# Tuning a minibinder against very short patch repair endonuclease

The starting design is an 85-residue helical minibinder that rests its third and fourth helices, and the loop between them, against its target, the very short patch repair endonuclease from Rhodanobacter.

Target sequence: MADTLSREQRSMAMSRIRSRDTTPELLVRRAFWSEGLRFRLHARNLPGRPDIVLRRWNAAVFVHGCFWHRHEGCPLFRLPATRPEFWEPKLQANQRRDARAIHELSEAGWRVLVVWECALKWDVEVAGAQAVSWIRRQSGSAELLRSGSSIVMNPLVPES

Starting binder: SSKEEKLAGVAEVADLLRAMAKFGPQLMSEKKVEKLAEKIGISAEELREDLEAFYRAMRGTSDPEDREEKIAEYMKPLEEYVLKR

Helix 3 lies along the target's F67, W68, A81 and T82, the loop reaches target E25 and H42, and helix 4 meets target W68, F86, W87 and K90. All structures and binding outcomes here come from computer models, not from measurements. Each variant is compared with its parent, the best design up to that point.

## E49L/E65D/D66E

Binder E49 touches target A81, and E65 forms a salt bridge with target R44; D66 has no lasting contact. Would E49L/E65D/D66E bind less well than the parent?

Yes, far less well in the prediction, and no reliable pose emerges. A shorter acid at 65 might miss the arginine, but any of the swaps could be responsible.

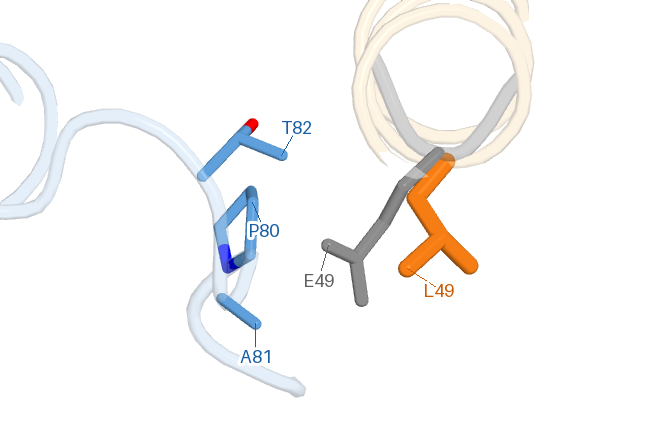
E49L is laid onto the parent's pose near target P80, A81 and T82, with the old side chain gray, the new one orange and target residues blue. These views use one predicted model apiece and draw its polar contacts as dashes; the text goes by what most predictions agree on, which may be fewer bonds.

## F54Y/S62P/K70A

Binder F54 rests on target W68 and W87, K70 also touches W68, and S62 hydrogen-bonds to target E25 and R29. Suppose you are deciding whether to order F54Y/S62P/K70A: does it bind better or worse?

Much worse, the model predicts, and it cannot place the binder with confidence. Proline cannot donate serine's hydrogen bonds, and the other swaps may disturb packing around the tryptophans.

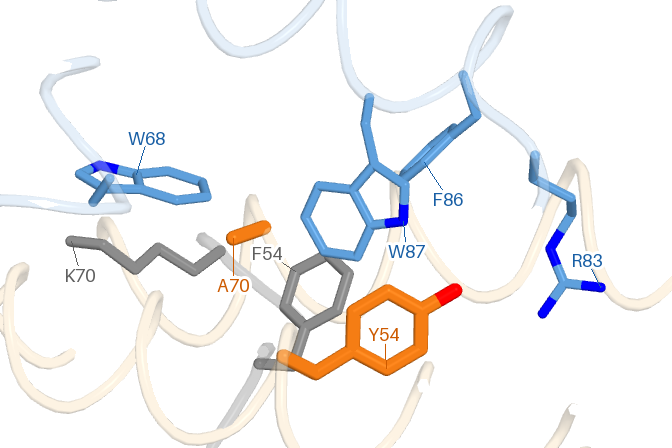
F54Y and K70A are shown with target W68, R83, F86 and W87.

## E65L/Y81K

Binder E65 pairs with target R44, while Y81 lies against target R83. Will E65L/Y81K let the binder engage more strongly?

No, predicted binding is far weaker, again without a trustworthy pose. Leucine cannot form the salt bridge, and lysine may be repelled by R83. The starting design remains the parent.

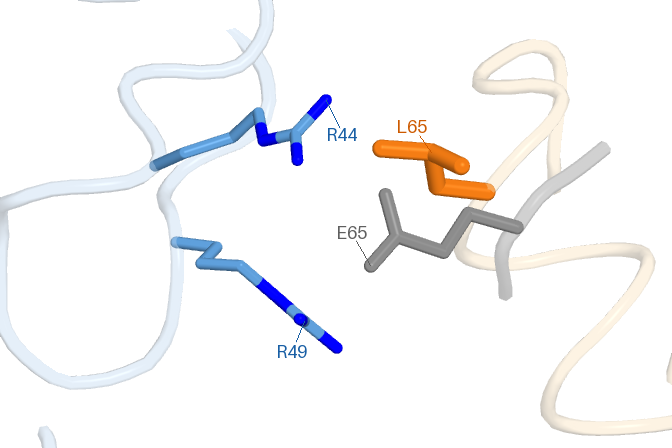
E65L is shown with target R44 and R49.

## R56I

Binder R56, in helix 3, makes a salt bridge with target E117. Would R56I bind less well?

No, it is predicted to bind far better, and it becomes the parent. I56 packs against target F67 and the pose shifts: binder E49 gains a hydrogen bond to target T82 while D50 loses one. A compact hydrophobic group probably suits this aromatic surface better than a long, charged one.

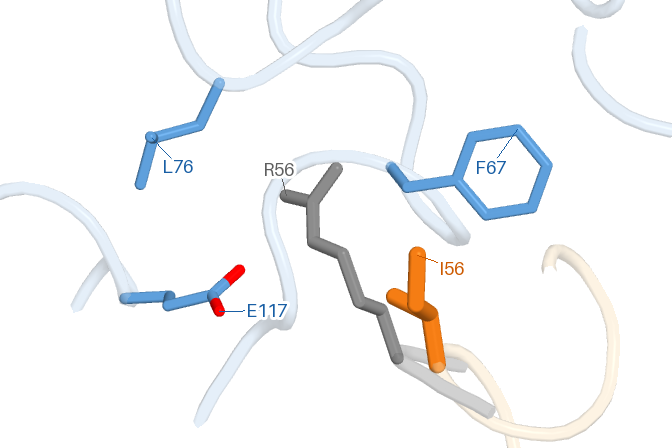
R56I is shown with target F67, L76 and E117.

## E49H/D63N

Binder E49 now touches target P80 and hydrogen-bonds to A81 and T82. D63 contacts target H42 and pairs with R44. If you order E49H/D63N, should you expect better or worse binding?

Worse; predicted binding drops. In a different pose, H49 hydrogen-bonds to target R78 and the L79 backbone, while N63 only grazes target D21. The lost salt bridge is a plausible cause, though the swaps are not separated.

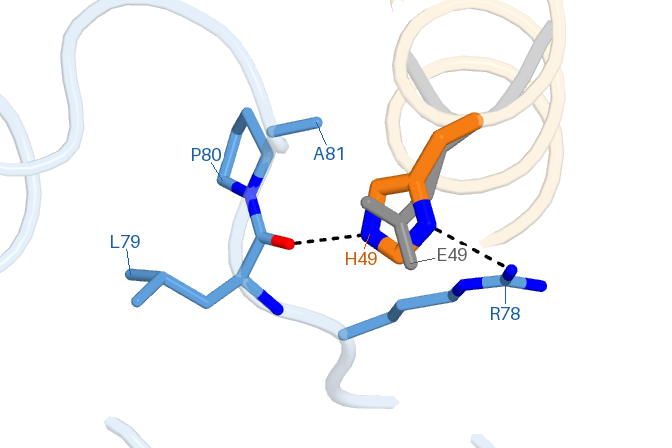
E49H is shown with target R78, L79, P80 and A81, the old binder laid onto the new pose.

## E45D/D66E/Y74A

In the parent, E45 touches target T82, D66 pairs with target R49, and Y74 rests on target F86. Will E45D/D66E/Y74A strengthen the interaction?

No, the modelled interaction is much weaker. The binder sits differently, neither new acid keeps a steady contact, and A74 touches target W87. Losing both a salt bridge and a large ring may explain the drop.

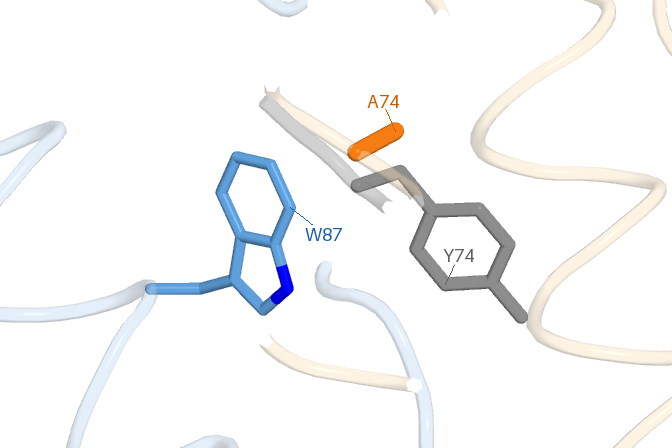
Y74A is shown with target W87, the old binder laid onto the new pose.

## E49H/R59T/Y74M

Binder E49 holds the target's P80 to T82 stretch, R59 skims target D21, T23 and P24, and Y74 lies on target F86. Would E49H/R59T/Y74M bind less well?

No, it is predicted to bind better, and all three swaps carry forward. The pose shifts, M74 settles against target W68 and W87, and T59 brushes target K121. Flexible methionine may fit well between the tryptophans. H49 makes the same contacts as in E49H/D63N, so those contacts alone do not decide the outcome.

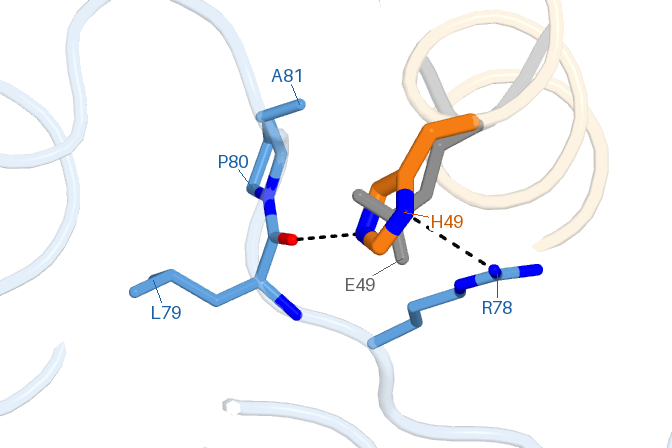
E49H is shown with target R78, L79, P80 and A81, the old binder laid onto the new pose.

## A53V/S62R

Binder A53 touches target R78, and S62 now only skims target D21 and T23. You are weighing an order for A53V/S62R: better or worse?

Better; computed binding improves, making this the new parent. V53 adds packing against target F67 and P80. R62 forms salt bridges with target E25 and D51 and hydrogen-bonds to H42 and T23. Fuller packing and complementary charge could both contribute.

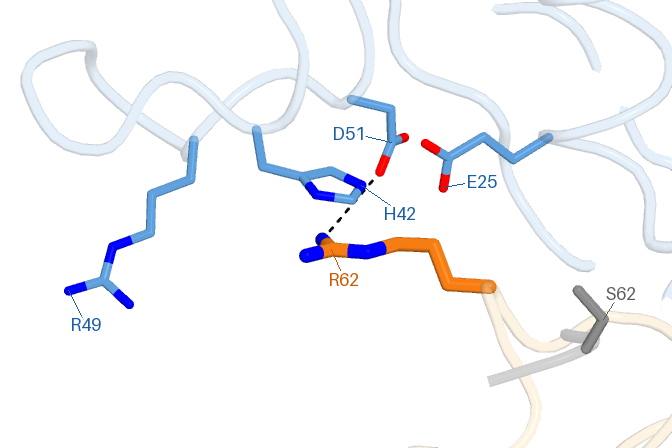
S62R is shown with target E25, H42, R49 and D51, the old binder laid onto the new pose.

## H49F/P77Q/Y81W

Binder H49 lies along target R78 to A81, hydrogen-bonding to the L79 backbone. P77 nestles against target R83, F86 and W87, and Y81 against T82 and R83. Will H49F/P77Q/Y81W give a stronger grip?

No, the predicted grip is far weaker, with no dependable pose. Phenylalanine lacks histidine's hydrogen-bonding ability, and the larger residues in helix 4 may crowd the interface.

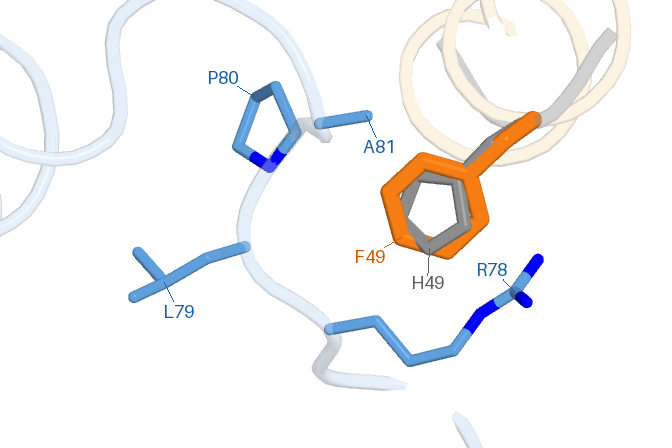
H49F is laid onto the parent's pose near target R78, L79, P80 and A81.

## T59Q

Binder T59 hydrogen-bonds to target K121. Would T59Q bind less well?

No, about as well by prediction, so the parent stays. Q59 lightly touches target P24, E117 and K121, while binder R67 gains a salt bridge to target D21. The threonine's bond seems dispensable, or its loss is offset.

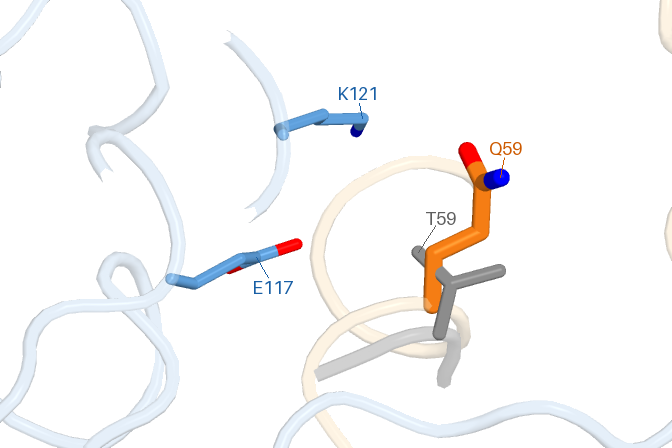
T59Q is shown with target E117 and K121.

## E46A

Binder E46 rests against target A81 and T82. Would ordering E46A get you a better or worse binder?

Neither; predicted binding is about the same, and E46 is kept. A46 hardly reaches target A81, suggesting that the glutamate's packing adds little.

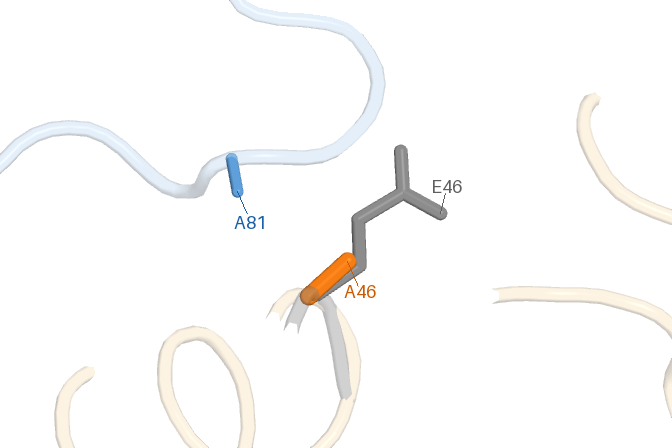
E46A is shown with target A81, the old binder laid onto the new pose.

## E73Q

Binder E73 packs against target W68 and forms a salt bridge with K90. Will E73Q engage the target more strongly?

No, about as strongly in the model, and the parent is unchanged. Q73 keeps the W68 contact and hydrogen-bonds to K90, so a neutral polar group appears sufficient.

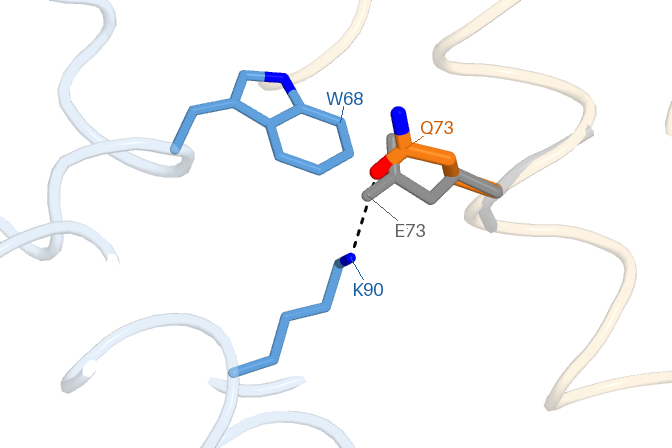
E73Q is shown with target W68 and K90.

## T61S

Binder T61, in the loop, grazes target T23, P24 and W68. Would T61S bind less well?

No, it is expected to bind about as well, and T61 stays. S61 still brushes target T23 and P24, although binder R62 loses its bridge to target D51. The missing methyl group apparently matters little.

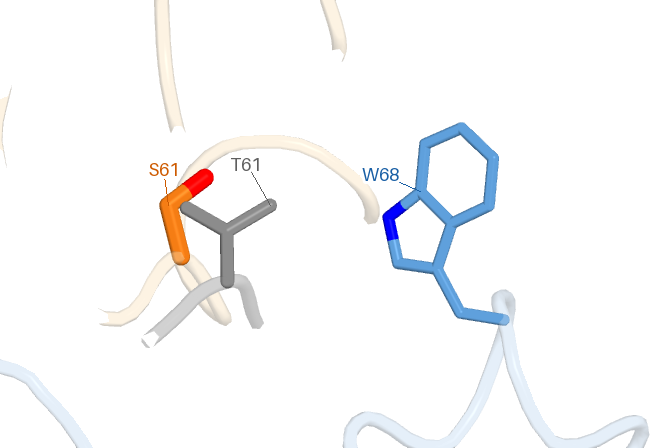
T61S is shown with target W68, the old binder laid onto the new pose.

## D50Q

Binder D50 touches target P80 and hydrogen-bonds to the A81 and T82 backbone and the T82 side chain. Is D50Q a better or worse design to order?

Worse; predicted binding falls. Q50 still reaches target P80 and T82 but loses the backbone bonds, and as the pose shifts, binder H49 lets go of target L79. A short carboxylate probably fits this loop's backbone better than a longer amide.

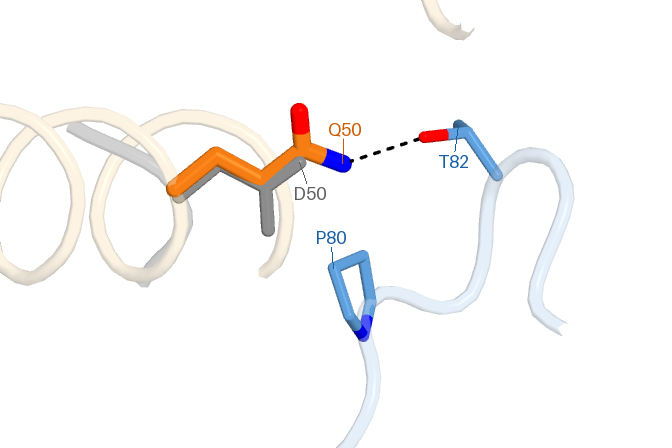
D50Q is shown with target P80 and T82, the old binder laid onto the new pose.

## R62V/E73R/E80S

Binder R62 pairs with target E25 and D51, E73 with target K90, and E80 with target R83. Will R62V/E73R/E80S tighten binding?

No, binding is predicted to be far weaker. In a shifted pose, V62 touches only target T23, R73 keeps only W68, and S80 hydrogen-bonds to R83. The lost salt bridges, perhaps with repulsion between R73 and target K90, are the likely cause.

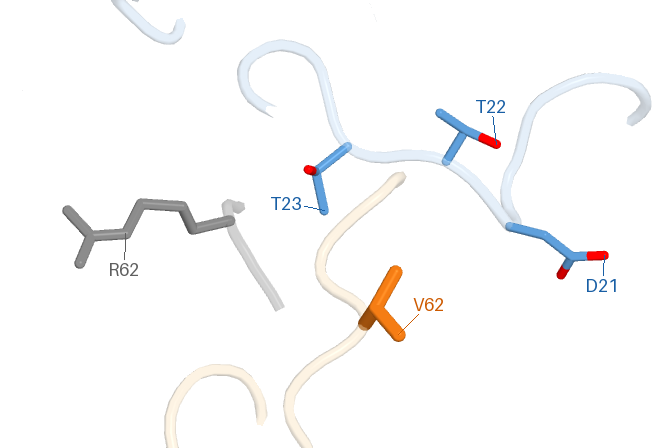
R62V is shown with target D21, T22 and T23, the old binder laid onto the new pose.

## What this target wants

The best design carries E49H/A53V/R56I/R59T/S62R/Y74M. It is predicted to bind far better than the start, with a confidently modelled interface.

Final binder: SSKEEKLAGVAEVADLLRAMAKFGPQLMSEKKVEKLAEKIGISAEELRHDLEVFYIAMTGTRDPEDREEKIAEMMKPLEEYVLKR

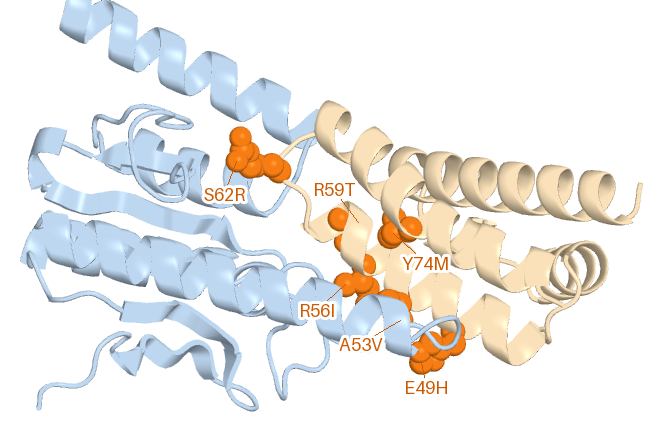
The final complex shows the target in pale blue and the binder in pale orange, with side chains that differ from the start as orange spheres.

The predictions favor a hydrophobic center. Binder V53, F54, I56, A57, M74 and P77 cover target F67, W68, L76, P80, F86 and W87. The clearest gain comes from isoleucine in place of arginine at 56, which ends up against target L76.

Around that center, they favor a short acid at binder position 50 to hold the target's A81 and T82 backbone, with H49 alongside. R62 complements target E25 and D51, while E80 and Y81 meet target R83. Support for these last four residues comes only from combined swaps.

Binder positions 46, 59 and 61 tolerate the single swaps tried, and 73 accepts glutamate or glutamine. The models argue against glutamine at 50 and, less directly, against stripping salt bridges wholesale, shrinking 74 to alanine, or placing positive charges beside target R83 and K90.